Substitutions in a minibinder against flagellar basal-body rod protein FlgC

The target was the flagellar basal-body rod protein FlgC from Gammaproteobacteria.

Target sequence: MSMIDGINAAASGMIAQAQRLNLISSNIANANTVSSSEKESFKALVPVFKTMNSGDAQGVVVTKIIKSAAPSKAMYAPNNPLADSNGYVYGSNVDNNEMAADLISAQASYATDVKVLKILNELRDSTIKAMNN

Starting binder sequence: DLNFKGLDEFEKKYIKKIEKELSKEQVEEIKEMVKYFKKKAKGNIAINILIKKLLIEKAEALKNPENPKWAEIFEKLKKKIEEAIKDL

Here is the predicted structure of the unmutated complex.
Amino acid sequence: MSMIDGINAAASGMIAQAQRLNLISSNIANANTVSSSEKESFKALVPVFKTMNSGDAQGVVVTKIIKSAAPSKAMYAPNNPLADSNGYVYGSNVDNNEMAADLISAQASYATDVKVLKILNELRDSTIKAMNN
Amino acid sequence: DLNFKGLDEFEKKYIKKIEKELSKEQVEEIKEMVKYFKKKAKGNIAINILIKKLLIEKAEALKNPENPKWAEIFEKLKKKIEEAIKDL
């Protein structure tokens, strides 16, 4: 495994976690939106990861962003201007506890990716010195 | 939260390469080291990249005992991986 391939793979992971953080932030920002129908309700954005190879180094990329298939919550609120003919409004399908856990996980993974990149750069420098002596 | 398949394939190929250059005891030492760190890494792809490098650096240190700089690189990398794993 070349050092360039290892660095590229680690960087892909860092980029993927940053994209995941952006999606989590969007989900949190829209978690409490209401709409007049389930079809129009906000659906949680979910990244689809795929492995990426740089030589013998394996990284990861976000290949697409999909909407969660979970049903949105129907809430009885007949006085709400958005209520349907049955008196219901529809919230998002965002699970706030899941988003909080995902946020912590994504931040931790991003921090680990930064550390790994630093370690790989230091290793590259040390290996060059050992080979030259 | 990501798969570790790439590390297993790399280890398999690399071990076959070094079996011709190192003793059975040395190869087994490398396998046990990789097994230990794979378990600690919990499938983290970034840490698995470091484990691949650790495998290579250990093999180089064993192949070049006359040059202590290889062993120093291995020990430094091992320590940094252990520190990074604590934060998982």
């Amino acid at each position: 495994m070349s050092m360039i391939d290892g660095i590229n793979a680690a960087a892909s992971g860092m980029i993927a976690q940053a994209q995941r953080l952006n999606l989590i932030s969007s989900n949190i920002a829209n978690a409490n939106t209401v709409s007049s129908s389930e079809k129009e309700s906000f659906k949680a954005l979910v990244p689809v990861f795929k492995t990426m190879n740089s030589g013998d180094a394996q990284g990861v990329v976000v290949t697409k962003i999909i909407k969660s298939a979970a049903p949105s919550k129907a809430m009885y609120a007949p006085n709400n201007p958005l209520a349907d003919s049955n008196g219901y409004v529809y919230g998002s399908n965002v699970d706030n506890n899941e988003m909080a856990a995902d946020l912590i996980s994504a931040q931790a993974s991003y921090a680990t990716d930064v550390k790994v990149l630093k370690i790989l750069n230091e290793l590259r420098d040390s290996t060059i010195k050992a080979m030259n002596n | 939260d990501l798969n570790f398949k790439g590390l297993d394939e790399f280890e398999k190929k690399y071990i076959k390469k070094i079996e011709k250059e190192l003793s059975k005891e040395q190869v087994e030492e490398i396998k046990e080291m990789v097994k230990y760190f794979k378990k600690k890494a919990k499938g983290n792809i970034a840490i698995n990249i470091l484990i691949k490098k650790l495998l290579i650096e250990k093999a180089e240190a064993l192949k070049n005992p006359e040059n202590p700089k290889w062993a120093e690189i291995f020990e430094k990398l091992k320590k940094k991986i252990e520190e990074a794993i604590k934060d998982l």

Every complex described here was modeled, and every binding outcome was predicted from those models rather than measured.

1. The first mutant carried L77V in binder helix 4, where the leucine only grazed target I119 and L123. It ranked worse than the starting design, which remained the running best. The valine packed against target L123, but binder F10 lost its contact with target D56, and binder K53 lost target M1. Shortening this side chain may have shifted how the binder sat, at a cost elsewhere.

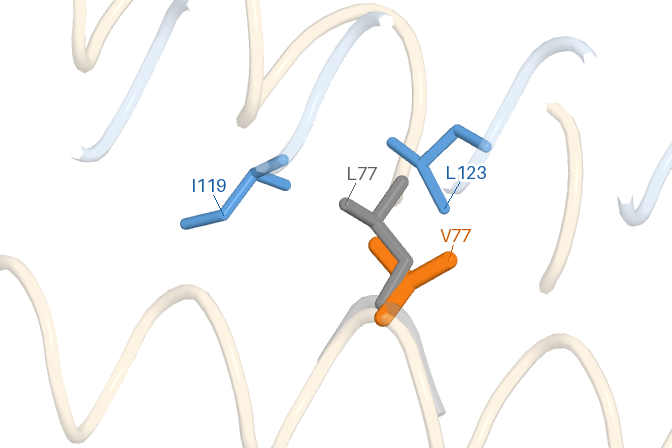
L77V beside target I119 and L123, with the old side chain in gray, the new one in orange and target residues in blue. These views use one predicted model apiece and draw its polar contacts as dashes; the text counts only contacts that most of the models share.

2. K52V replaced a helix 3 lysine that lay against target M1 and hydrogen-bonded to the backbone of target D56. Predicted binding was sharply reduced. The mutant could not be placed reliably on the target, so there were no new contacts to read. A long, flexible side chain with a charged tip probably suited these target loop residues in a way that valine could not.

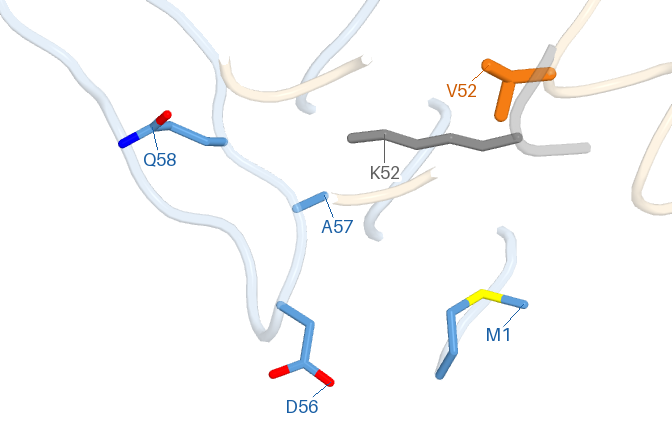
K52V with target M1, D56, A57 and Q58.

3. In helix 4, W70Y changed a tryptophan that rested on target T127 and M131. The calculation disfavored it. The tyrosine found no lasting contact, and binder F10 and K52 both let go of target D56, although binder I47 picked up target V116 and binder L88 reached target T112. The larger indole ring was probably needed to reach this end of the target helix.

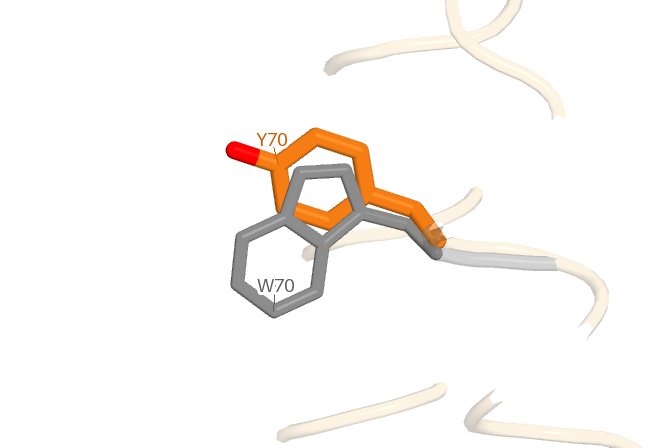
W70Y, with the old binder laid onto the new pose.

4. K5R altered a loop lysine near the binder's N-terminus that just brushed target Q58. The substitution was predicted to be harmful. Arginine made the same marginal contact, while binder L88 gained target T112 and binder F10 lost target D56. The charge was conserved, and the local contacts did not explain the result.

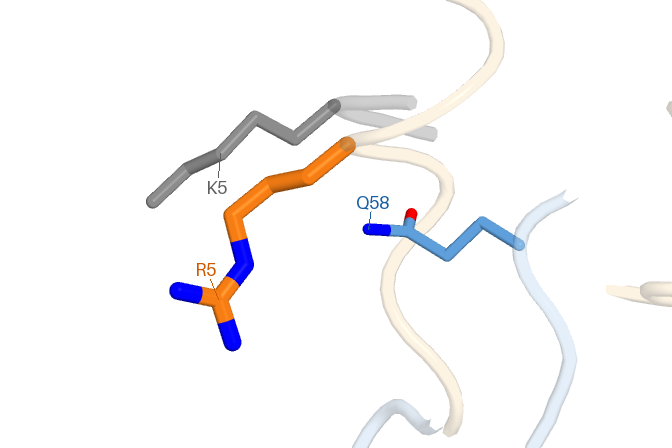
K5R next to target Q58.

5. K52Y put an aromatic ring in place of the helix 3 lysine that touched target M1 and the backbone of target D56. This mutant ranked far worse than the running best, and its model gave no dependable binding arrangement. With both a small branched residue and a large aromatic one disfavored, the likely requirement was lysine's flexibility, its charge, or both.

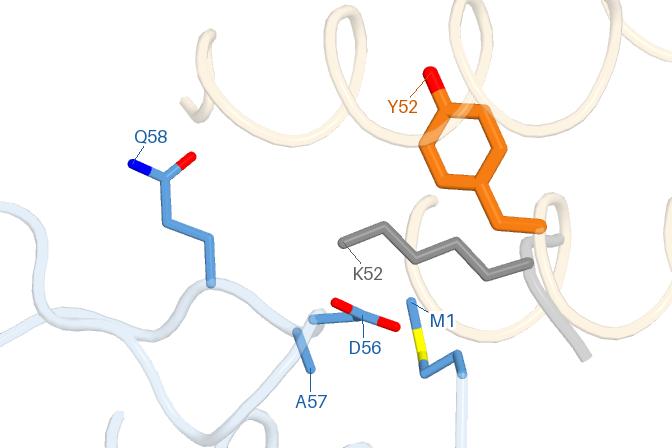
K52Y with target M1, D56, A57 and Q58.

6. This mutant combined F4A, at a loop position with no consistent target contact, and A84L, at a helix 4 alanine that scarcely reached target I119. Predicted binding was improved, and the pair was carried forward as the new running best. Binder L84 packed against target K115 and I119, binder A4 stayed off the target, and the backbone hydrogen bond from binder G6 to target Q58 disappeared. Leucine plausibly filled space that alanine had left open along the target helix, but neither substitution was tried alone, so the credit could not be assigned.

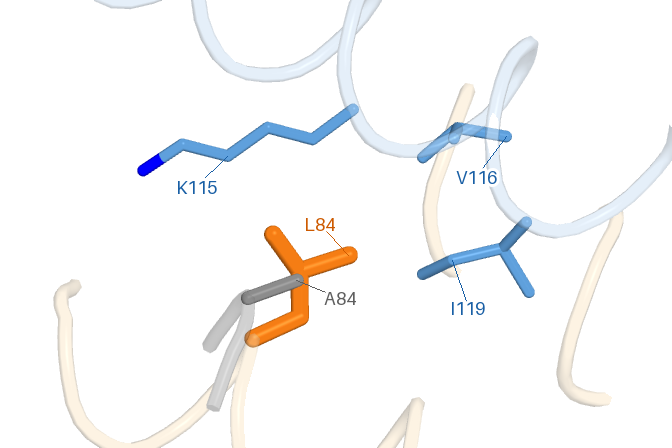
A84L with target K115, V116 and I119.

7. A46V and L50V were made together in helix 3. The alanine had contacted target D113 and V116, and the leucine target V116, I119 and L120. Predicted binding was essentially unchanged, and neither was kept. Binder V46 added target A10 to the alanine's contacts, while binder V50 held target I119 and L120 but lost V116. Elsewhere, binder I45 gained target Q58, binder L84 gained target T112, and binder L2 lost target T51. Growth at one position may have offset shrinkage a helical turn away.

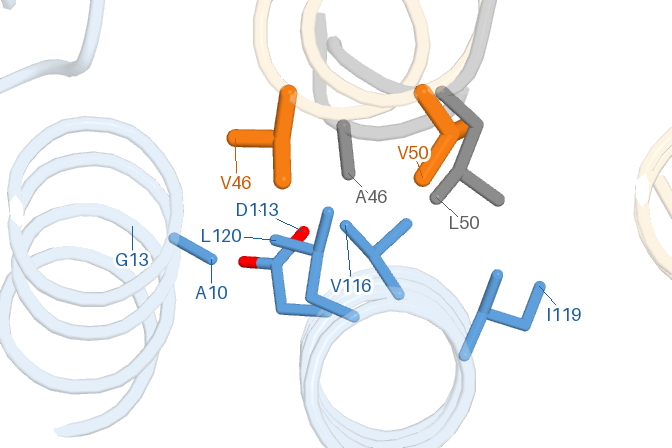
A46V and L50V among target A10, D113, V116, I119 and L120.

8. I73L changed a helix 4 isoleucine that, in the running best, made only glancing contact with target L123 and T127. It was computed to be unfavorable. The leucine did settle against target S126 and T127, so lost packing was not the explanation. Both are small polar residues, and covering them with a hydrophobic side chain may have offered little.

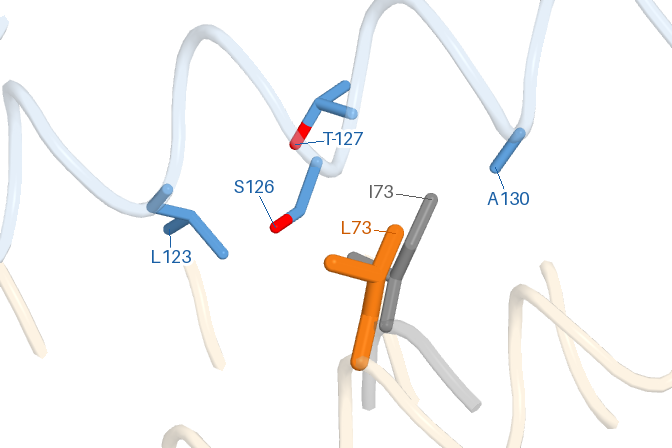
I73L near target L123, S126, T127 and A130.

9. L50F enlarged the helix 3 leucine that sat on the hydrophobic patch of target V116, I119 and L120. The calculation strongly disfavored it, and no trustworthy complex emerged. Phenylalanine is also hydrophobic, so the likely problem was shape: a rigid ring may not have fitted between the closely packed binder and target helices.

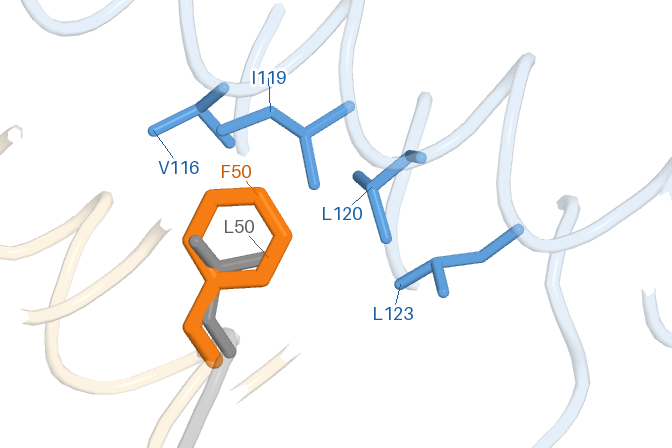
L50F with target V116, I119, L120 and L123.

10. In the binder's N-terminal loop, N3Y replaced an asparagine that lightly touched target Q58. Predicted binding was reduced. The tyrosine lay against target T51 and V60, and nothing was lost elsewhere, so the contacts did not account for the outcome. Added packing was no guarantee of a better prediction.

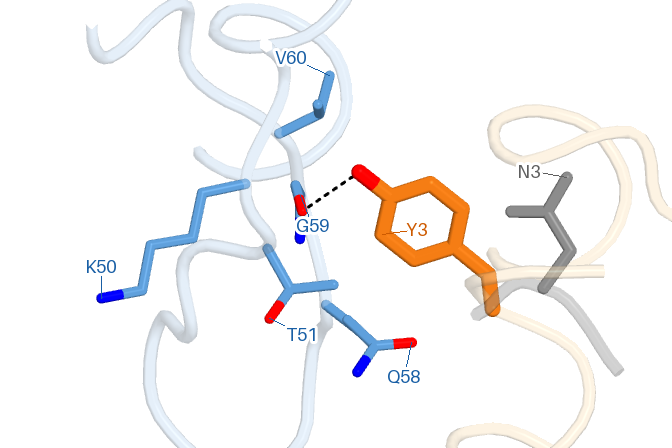
N3Y beside target T51, Q58, G59 and V60.

11. I49E introduced a negative charge in helix 3, where the isoleucine had packed against target M1, G6, A9 and A10. It was predicted to be harmless but brought no clear gain, so the running best kept isoleucine. The glutamate contacted target A57 and Q58 instead and hydrogen-bonded to the Q58 backbone. Binder I45 also gained target Q58 and binder K53 gained target L120, while binder L2 lost target T51. This position apparently lay near enough to the edge of the hydrophobic patch for a polar side chain to find compensating partners.

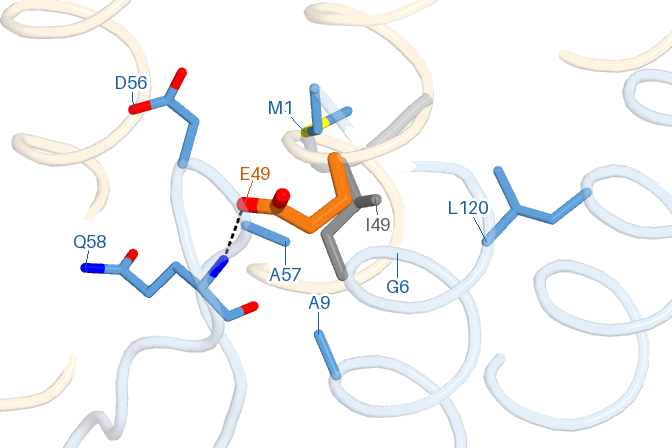
I49E with target M1, G6, A9, A57 and Q58.

12. K80R changed a helix 4 lysine that leaned on target I119 and formed a salt bridge with target E122. The mutant ranked about level with the running best and was not carried forward. Arginine reproduced both interactions, which suggested that either long, positively charged side chain could do this job.

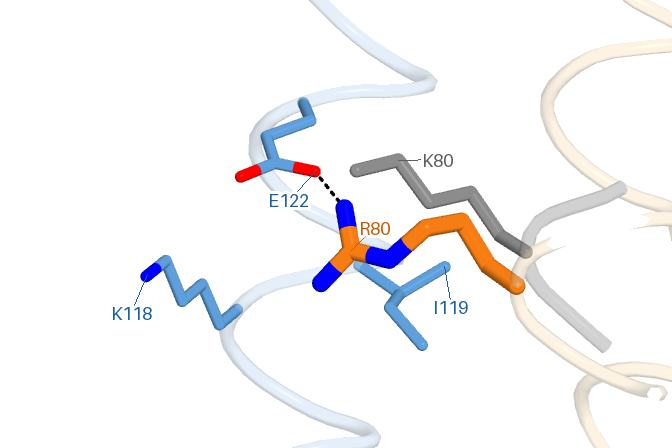
K80R with target K118, I119 and E122.

13. K53F replaced a helix 3 lysine that lay among target M1, M3 and L123. The calculation favored it, and it joined F4A and A84L in the running best. The phenylalanine kept those partners and added target S2, G6 and L120, while binder I49 gave up target M1. The lysine had been in largely nonpolar surroundings, and an uncharged ring probably filled them better, bridging the target's N-terminus and its C-terminal helix without the cost of burying a charge.

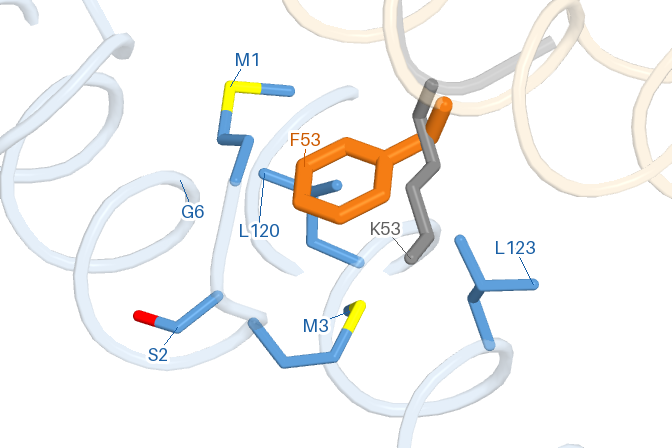
K53F among target M1, S2, M3, G6, L120 and L123.

14. L50A and F53L made neighboring side chains on helix 3 smaller. Binder L50 had covered target V116, I119 and L120, and binder F53 had touched target M1, S2, M3, G6, L120 and L123. The pair was computed to be highly unfavorable, and the binder's position on the target became uncertain. Removing so much bulk probably hollowed out the center of the interface, though the share due to each substitution was unknown.

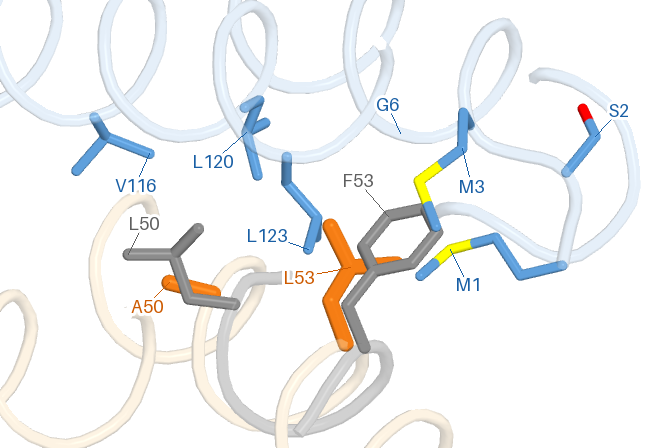
L50A and F53L with target M1, M3, G6, V116, L120 and L123.

15. L50I swapped the same leucine, still on target V116, I119 and L120, for its isomer. This mutant ranked worse. The isoleucine held target V116 and I119, but both it and binder I49 lost target L120. Branching near the backbone was not a sufficient explanation, since valine had been tolerated here alongside A46V. That valine had kept target L120, so losing this contact was the more likely cause.

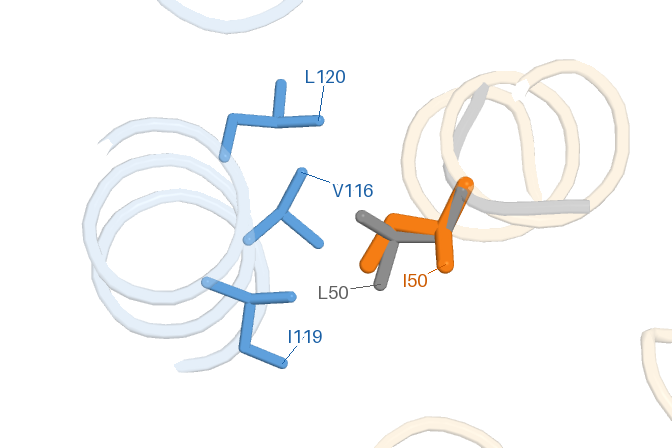
L50I with target V116, I119 and L120.

16. P68K replaced a proline at the start of helix 4 that had no persistent contact with the target. It was predicted to be helpful and entered the running best. The lysine had no steady partner either, and target D56 lost both a salt bridge with binder K13 and its backbone hydrogen bond with binder K52. The contacts did not explain the gain, though an indirect effect on the start of the helix was possible. The result also suggested that K52 had mattered for more than that hydrogen bond.

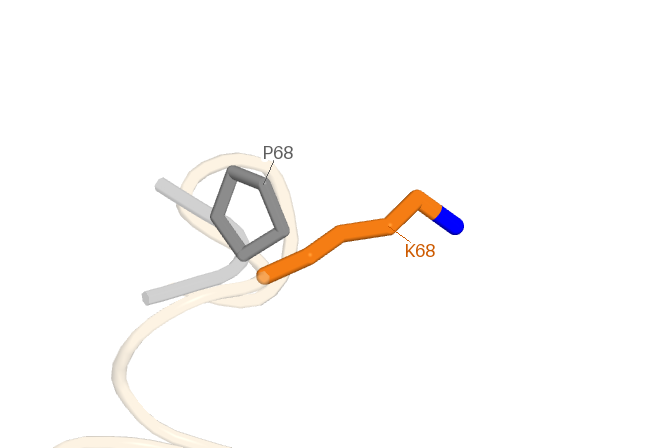
P68K, with no target residue close enough to be drawn.

The overall best design carried F4A, K53F, P68K and A84L. It ranked far better than the starting design in predicted binding, and its interface was modeled with confidence.

Final binder sequence: DLNAKGLDEFEKKYIKKIEKELSKEQVEEIKEMVKYFKKKAKGNIAINILIKFLLIEKAEALKNPENKKWAEIFEKLKKKIEELIKDL

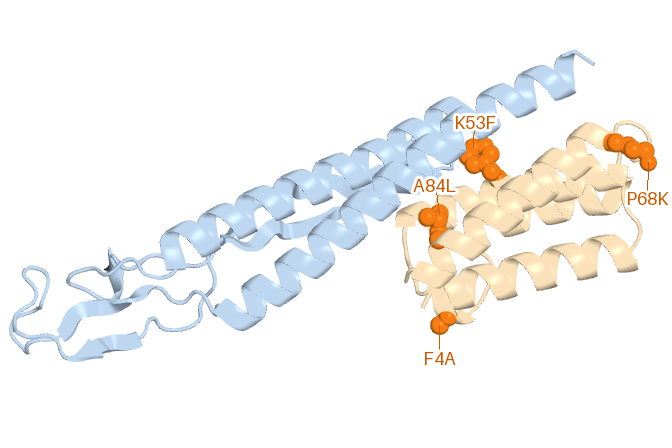
The whole final complex, with the target in pale blue, the binder in pale orange and the side chains that differ from the start as orange spheres.

Overall, the predictions favored a binder that laid well-fitted hydrophobic side chains across target V116, I119, L120 and L123 and the adjoining target N-terminus. Binder helix 3 carried the center of this interface, with leucine preferred at position 50, phenylalanine at 53, and a flexible lysine at 52 beside target M1. Position 49 was more forgiving and accepted either isoleucine or glutamate.

Binder helix 4 extended the interface along the target's C-terminal helix. There the predictions favored tryptophan at 70 against target T127 and M131, and accepted lysine or arginine at 80 near target I119 and E122. Leucine at 84, favored together with F4A, covered target K115 and I119, while binder D87, which was never varied, formed a salt bridge with target K115.

The changes to avoid most, by these predictions, were valine or tyrosine at binder position 52, phenylalanine at 50, and shrinking 50 and 53 together. Smaller penalties came with N3Y and with the conservative-looking K5R, L50I, W70Y, I73L and L77V, so neither chemical similarity nor an extra contact was enough to make a substitution favorable.